# A helical minibinder against the kinase RsbW

## The starting design and how it sits

The target is RsbW, a serine/threonine-protein kinase from Nocardia; the chain used here may be one domain of it. In relatives such as Bacillus, RsbW is known as an anti-sigma factor that helps control the stress response. Every structure, and every effect on binding described below, was computed by a prediction model, not measured at the bench.

Target sequence: MGEWTSQSSTETTTIGVRVPARLEQLTMLRALAETVALIADFAIDEVTDIRLALDEVATALILDAVPGSNIDCAFTYDENRMFVHVSSVATTESVVEQAGFGWHIVRTLTESIAAQQEPYDGALSGYPTVVDFTWVRGGADGG

The binder is a 90-residue minibinder built from helices.

Starting binder sequence: MTREEAEELADELADIAYDAQQKGDEKKLKKLHNKLKKLYEKLGYSGVDEYFNKYRNLPKEHIKYGFYGALRVLAKNGVKASEVKEAVNS

Modelled complex:
Amino acid sequence: MGEWTSQSSTETTTIGVRVPARLEQLTMLRALAETVALIADFAIDEVTDIRLALDEVATALILDAVPGSNIDCAFTYDENRMFVHVSSVATTESVVEQAGFGWHIVRTLTESIAAQQEPYDGALSGYPTVVDFTWVRGGADGG
Amino acid sequence: MTREEAEELADELADIAYDAQQKGDEKKLKKLHNKLKKLYEKLGYSGVDEYFNKYRNLPKEHIKYGFYGALRVLAKNGVKASEVKEAVNS
């Protein structure tokens, strides 16, 4: 037995980005979500929905972000799922309420979605905010 | 409707909405939104008008994503693309 055994990677792969929390960054964030989903070998229809879910979450966070702050997006995937972690510094508590129709869209598209927010942080002039959502490969389609 | 059908229909709706916005045709835009809203209200959803209006001044592709997301909700509820087309054209 003189040859090296190749270890199968059952570990997750993570790729992420930090950009200014501004609407003009949505084009890049969409492209990243699409590219990661394609690399992760999701079906084309799934890629479109993953990109849509990311777009809805990022739009909501950017619209409520403290001016001059950043938004962070991290995509973690394996052979079964993608986990998306989006964080920003929010000016209000509205994100954790998840009350608007846009949030309903994300809940409809994703396996799960959760939002968490820390108390107001004076040093950041806002509420540290995280939204996590999960997409399961071959997840339920309305058809 | 399928994901593909929803995407195609979202392109069509985005074209209609964007054209109305560029021309300042608020009446046509309201009419489109009201016709779509009825489909969601029958299923018990609210807030659809506010959702579409939030994205009006964004680039056209973002308007498409707004419609696509809304249509995916209808797809998950068993609504067919033909039903949406009939509602919009009524």

The starting design lay against a mostly helical face of the target. Binder helix 4 supplied much of the contact: E61 formed a salt bridge with the target's R30, H62 sat on L26 and hydrogen-bonded to R30, Y65 covered R30, and Y68 packed against T48 and L52. Further along, V73 met I105 and T108.

A second cluster surrounded the target's F101, which was touched by the binder's Y40, Y45, V48, Y51 and A70. Y51 and Y55 also hydrogen-bonded to E56. At the edge, binder residues R3 and R72 formed salt bridges with D49 and D141. The site therefore combined greasy patches with charged ones, and each swap below tested one position in that arrangement.

## S46D

S46 sits in the loop before helix 3, where its small polar side chain only grazed the target's F101. The swap to aspartate added a negative charge at a similar size.

Predicted binding was essentially unchanged, and the starting design remained the incumbent. D46 made the same glancing contact with F101. The salt bridge between the binder's E61 and the target's R30 was no longer seen, yet the ranking hardly moved. A short side chain at the margin probably has little to act on.

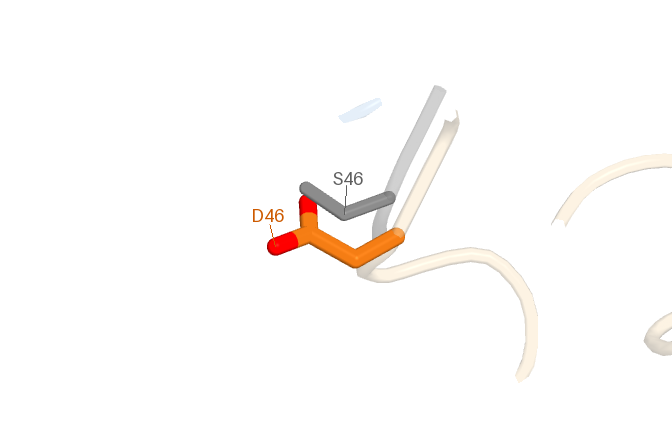
Close-up of S46D, with the old side chain in gray and the new one in orange; no target residue is close enough to be drawn. The close-ups each come from a single predicted structure, whose polar contacts are dashed; some don't hold up in repeat predictions, and the text doesn't count them.

## H62N

H62, on helix 4, packed against the target's L26 and hydrogen-bonded to R30. Asparagine is smaller and still polar, but it gives up the ring.

This variant ranked far better and became the incumbent. N62 itself touched only L23 and L26, and lightly. The gains appeared elsewhere: K54 formed a salt bridge with E56, K76 formed one with D49, and R3 packed on I44. The smaller side chain may have let the neighboring contacts settle better, though the contacts do not prove it.

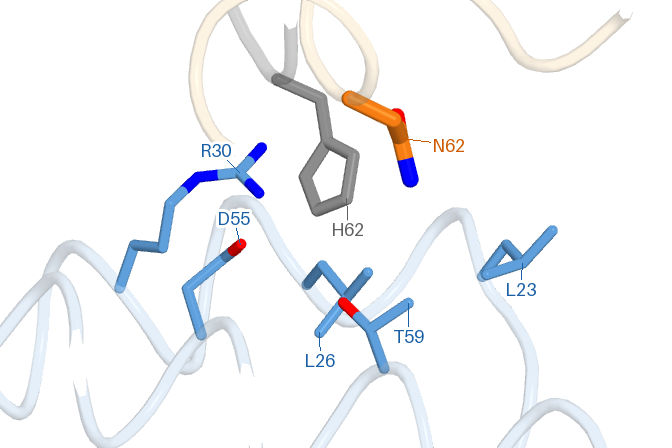
Close-up of H62N, with the target's L23, L26, R30, D55 and T59.

## S46E

Back at loop position 46, the serine lightly touched the target's F101 and H104. Glutamate brings the same charge as aspartate on a longer side chain.

Here the modelled interaction became much weaker, so the H62N design stayed the incumbent. E46 still only brushed F101. A70 and V73 moved onto F101, while R3 lost I44 and K76 lost L109. Since aspartate had been tolerated, though in the earlier background, charge alone is not an obvious culprit; the extra length may matter.

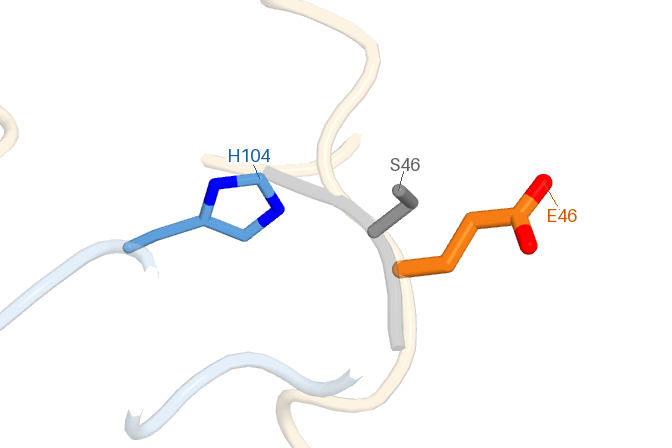
Close-up of S46E, with the target's H104.

## E61D

E61 opens the target-facing stretch of helix 4, and in the incumbent it made slight contact with the target's R30. Aspartate keeps the negative charge but is one carbon shorter.

The ranking stayed about the same, and the incumbent was kept. D61 lightly touched T27 as well as R30, and L58 nearby now packed on L63. Keeping an acid beside the positively charged R30 is the likely reason so little changed.

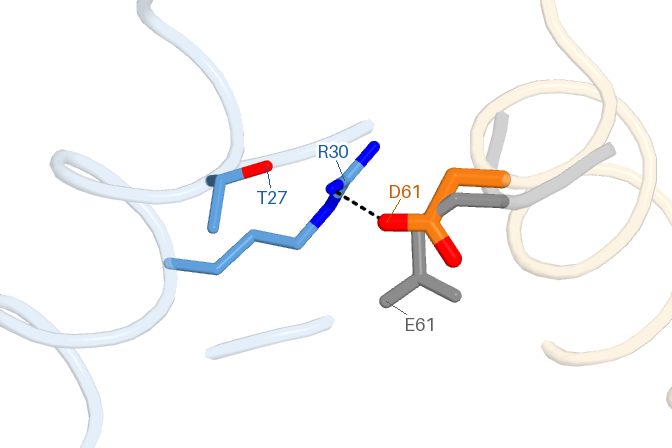
Close-up of E61D, with the target's T27 and R30.

## A70F

A70 lies on helix 4 and, with its tiny side chain, made light contact with the target's F101 and I105. Phenylalanine offers a large aromatic ring to the same greasy patch.

Computed binding went down sharply, and the incumbent stood. F70 did pack on F101, and Y40 gained both packing and a hydrogen bond to H104. However, Y45 lost F101, Y55 lost T59 and Y65 lost L52. The likeliest reading is crowding: the new ring won its own contact at its neighbors' expense.

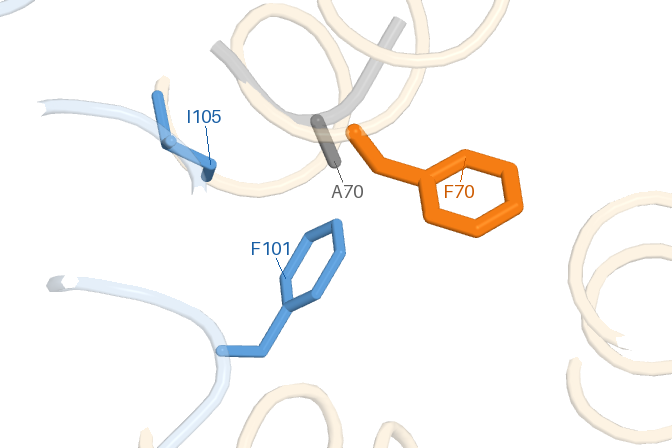
Close-up of A70F, with the target's F101 and I105.

## Y65I

Y65, near the middle of helix 4, packed against the target's R30, L52 and D55. Isoleucine remains hydrophobic but loses both the ring and the hydroxyl.

Predicted binding was greatly reduced, so the incumbent did not change. I65 kept R30 and D55 but no longer reached L52. R3 also lost I44 and T48, and V73 exchanged T108 for F101. A compact aliphatic side chain probably cannot replace the broad, partly polar tyrosine.

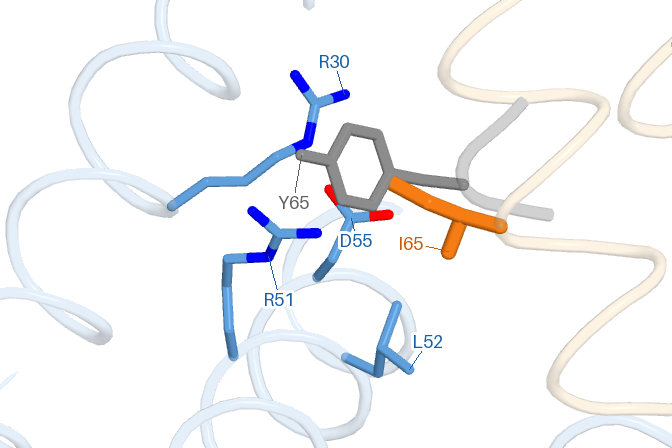
Close-up of Y65I, with the target's R30, R51, L52 and D55.

## Y65M

The same tyrosine, with the same three target neighbors, was next exchanged for methionine, which is longer and more flexible than isoleucine.

The variant ranked far worse, and the incumbent held. This is instructive, because M65 still packed on R30, L52 and D55. Elsewhere, L58 gained L23 and A70 gained F101, while R3 lost I44 and K76 lost L109. Matching the list of contacts was evidently not enough; the missing aromatic ring or hydroxyl may be what counted.

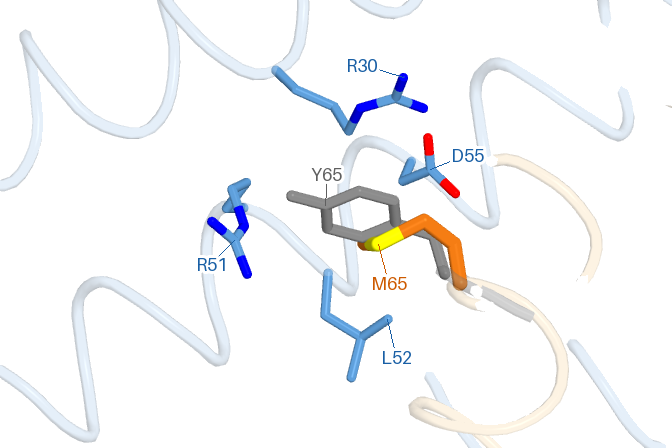
Close-up of Y65M, with the target's R30, R51, L52 and D55.

## Y65H

Histidine at position 65 restores an aromatic ring, though a smaller and more polar one than the tyrosine that covered R30, L52 and D55.

The modelled interaction was again far weaker, leaving the incumbent in place. H65 hydrogen-bonded to R30 and packed on R30 and R51, but L52 and D55 were lost. K76 also gave up its salt bridge with D49 and its packing on L109. Having a ring and a polar group did not suffice, perhaps because histidine is too small to cover the same surface.

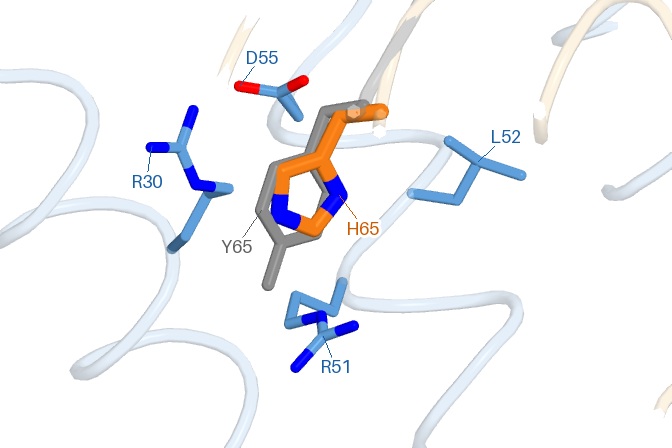
Close-up of Y65H, with the target's R30, R51, L52 and D55.

## L58M

L58 sits in the loop just before helix 4, where it made only slight contact with the target's L23. Methionine is similarly hydrophobic, but longer and more flexible.

This variant ranked better, and L58M joined H62N in the incumbent. M58 now packed on both L23 and L63. A longer greasy side chain reaching two leucines is a plausible explanation.

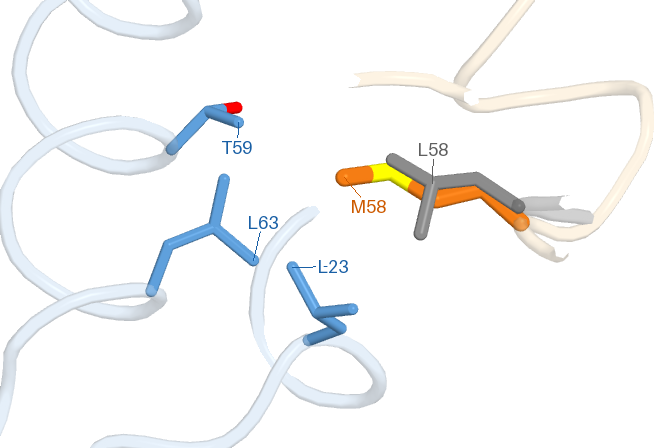
Close-up of L58M, with the target's L23, T59 and L63.

## Y65W

In the new incumbent, Y65 packed on the target's R30, R51, L52 and D55. Tryptophan provides a larger aromatic surface without tyrosine's hydroxyl.

Predicted binding became much weaker, and the incumbent was retained. W65 held R30, R51 and L52 but lost D55. V73 moved from T108 to F101, and K76 lost its salt bridge with D49. More aromatic surface was no remedy, so this site seems to need tyrosine's particular size and polarity.

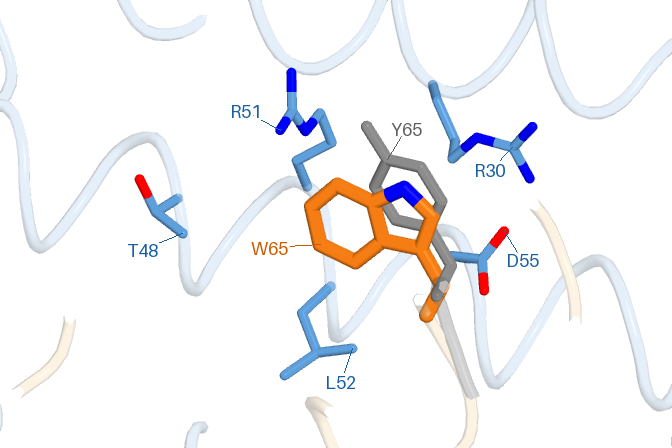
Close-up of Y65W, with the target's R30, T48, R51, L52 and D55.

## Y40L

Y40, on helix 2, packed on the target's F101. Leucine keeps the position hydrophobic but removes the aromatic ring and hydroxyl.

Computed binding fell steeply, and the incumbent was unchanged. L40 still packed on F101, and V73 joined it there. Loss of the ring against an aromatic partner is a reasonable suspect, although the surviving contact does not account for so large a drop.

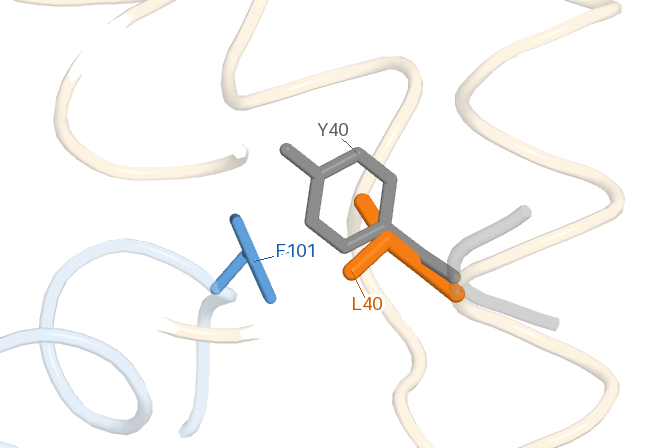
Close-up of Y40L, with the target's F101.

## Y51W

Y51, on helix 3, hydrogen-bonded to the target's E56 and packed on E56, F101, G102 and I105. Tryptophan is bulkier and can still form a hydrogen bond.

The variant ranked better and was carried forward, so the incumbent now held H62N, L58M and Y51W. W51 kept the hydrogen bond to E56 and its packing on E56, F101 and I105, while letting go of G102. Y65 no longer packed on D55. The larger ring probably suits the greasy surface of F101 and I105.

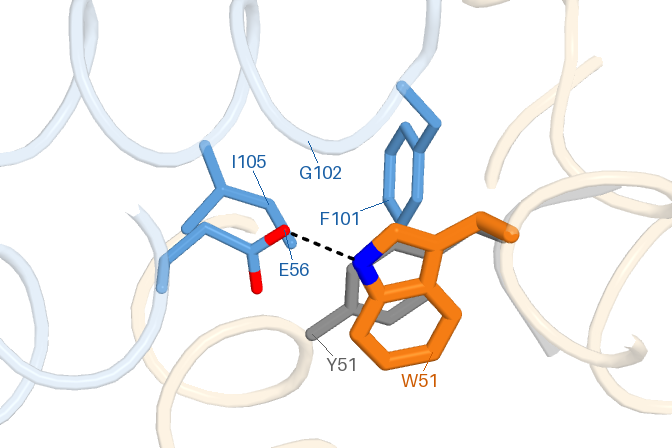
Close-up of Y51W, with the target's E56, F101, G102 and I105.

## Y65M in the Y51W background

With W51 in place, Y65 packed on the target's R30 alone. Methionine was tried here again, against this altered surrounding.

Predicted binding was once more greatly reduced, and the incumbent stayed. M65 packed on L52 and D55 but left R30. Hydrogen bonds from E61 to T27 and from N62 to R30 also disappeared, as did R3's packing on I44. Methionine's lack of an aromatic, polar end remains a fair explanation in both backgrounds.

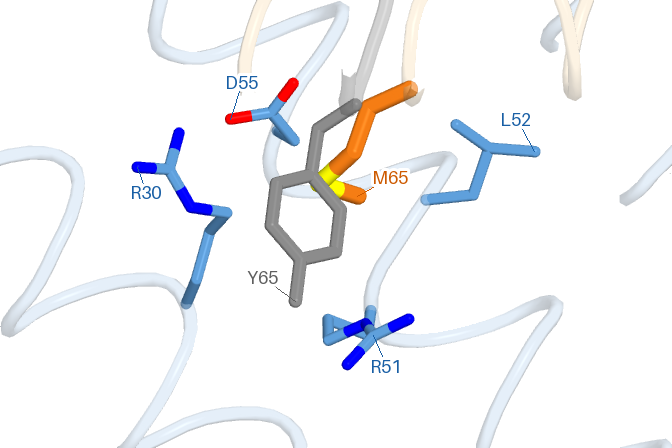
Close-up of Y65M in the later background, with the target's R30, R51, L52 and D55.

## Y68Q

Y68, one turn along helix 4 from Y65, packed on the target's T48 and L52. Glutamine is polar and has no ring.

The ranking was about level, and the incumbent was kept. Q68 stayed on L52 but lost T48. K76 gained a hydrogen bond to the backbone of T108 while losing its packing on L109, and R72 moved from L52 to L109. The ring at this position appears largely dispensable.

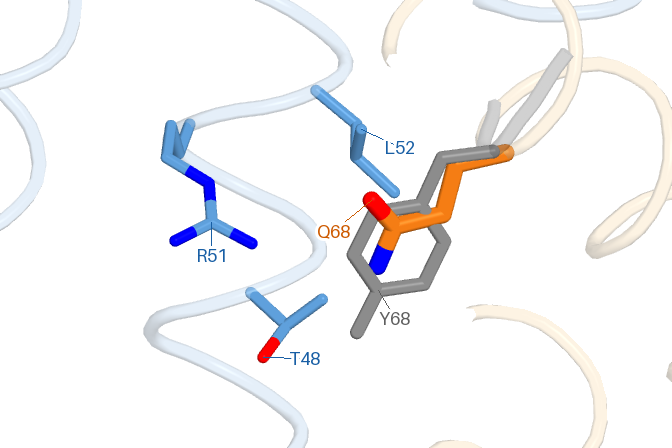
Close-up of Y68Q, with the target's T48, R51 and L52.

## E61W

By this stage E61 formed a salt bridge with the target's R30, packed on it, and hydrogen-bonded to T27. Tryptophan replaces that acid with a large, uncharged ring.

The modelled interaction weakened severely, so the incumbent remained. The binder shifted in its predicted position: W61 packed on R51 instead, R3 lost I44 and T48, and W51 lost its hydrogen bond to E56. Removing the negative charge facing R30, and adding bulk there, probably both hurt.

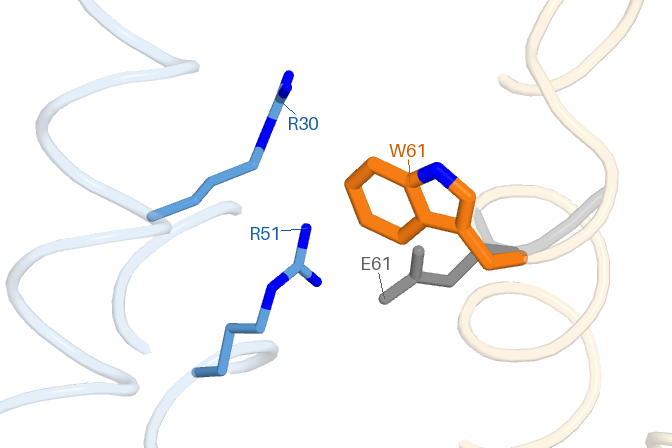
Close-up of E61W, with the old binder laid onto the new pose and the target's R30 and R51.

## Y55F

Y55, on helix 3, made only light contact with the target's E56 and T59. Phenylalanine keeps the ring and removes just the hydroxyl.

Predicted binding was practically unchanged, and the incumbent was not replaced. F55 had no lasting contact with the target, and R72 lost its packing on L52. With so little contact to begin with, the hydroxyl was probably contributing little.

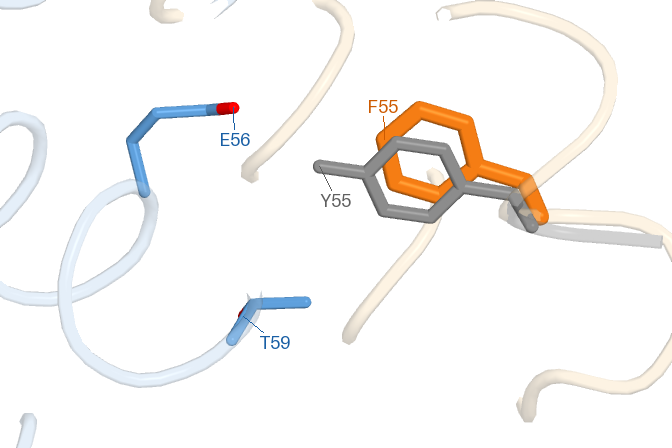
Close-up of Y55F, with the target's E56 and T59.

## The final design

The overall best was the variant combining H62N, L58M and Y51W, which ranked far better than the starting design.

Final binder sequence: MTREEAEELADELADIAYDAQQKGDEKKLKKLHNKLKKLYEKLGYSGVDEWFNKYRNMPKENIKYGFYGALRVLAKNGVKASEVKEAVNS

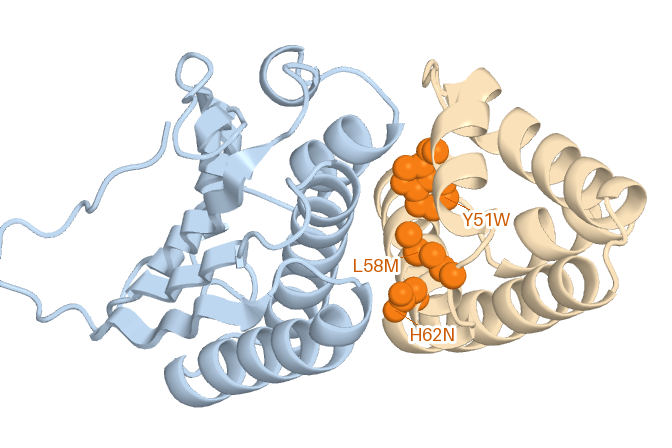
The whole final complex, with the target in pale blue, the binder in pale orange, and the side chains that differ from the start as orange spheres.

## What this target wants from a binder

The predictions favor a tyrosine at binder position 65, beside the target's R30. Isoleucine, methionine, histidine and tryptophan were all predicted to be much weaker there, even when many contacts survived.

Around F101, they favor aromatic side chains at positions 40 and 51: tyrosine over leucine at 40, and tryptophan over tyrosine at 51. Position 70 is better left small, since phenylalanine displaced its neighbors.

Facing R30, position 61 should carry an acid. Glutamate and aspartate ranked alike, while tryptophan did badly. At 62, a small polar asparagine was strongly preferred to histidine, though the reason is unclear. At 58, a long, flexible hydrophobic side chain suits L23 and L63.

In the final model, R72 and K76 form salt bridges with D49, and R3 forms one with D45. Basic residues facing these acids look sensible, but none of the three was tested by a swap.

Positions 55 and 68 appear more forgiving, at least toward phenylalanine and glutamine respectively. At 46, the predictions argue against glutamate but tolerate aspartate, with the caution that the two were tried in different backgrounds.

Above all, avoid judging a swap by its own contacts alone. Several variants kept or gained local packing and were still predicted to bind far less well.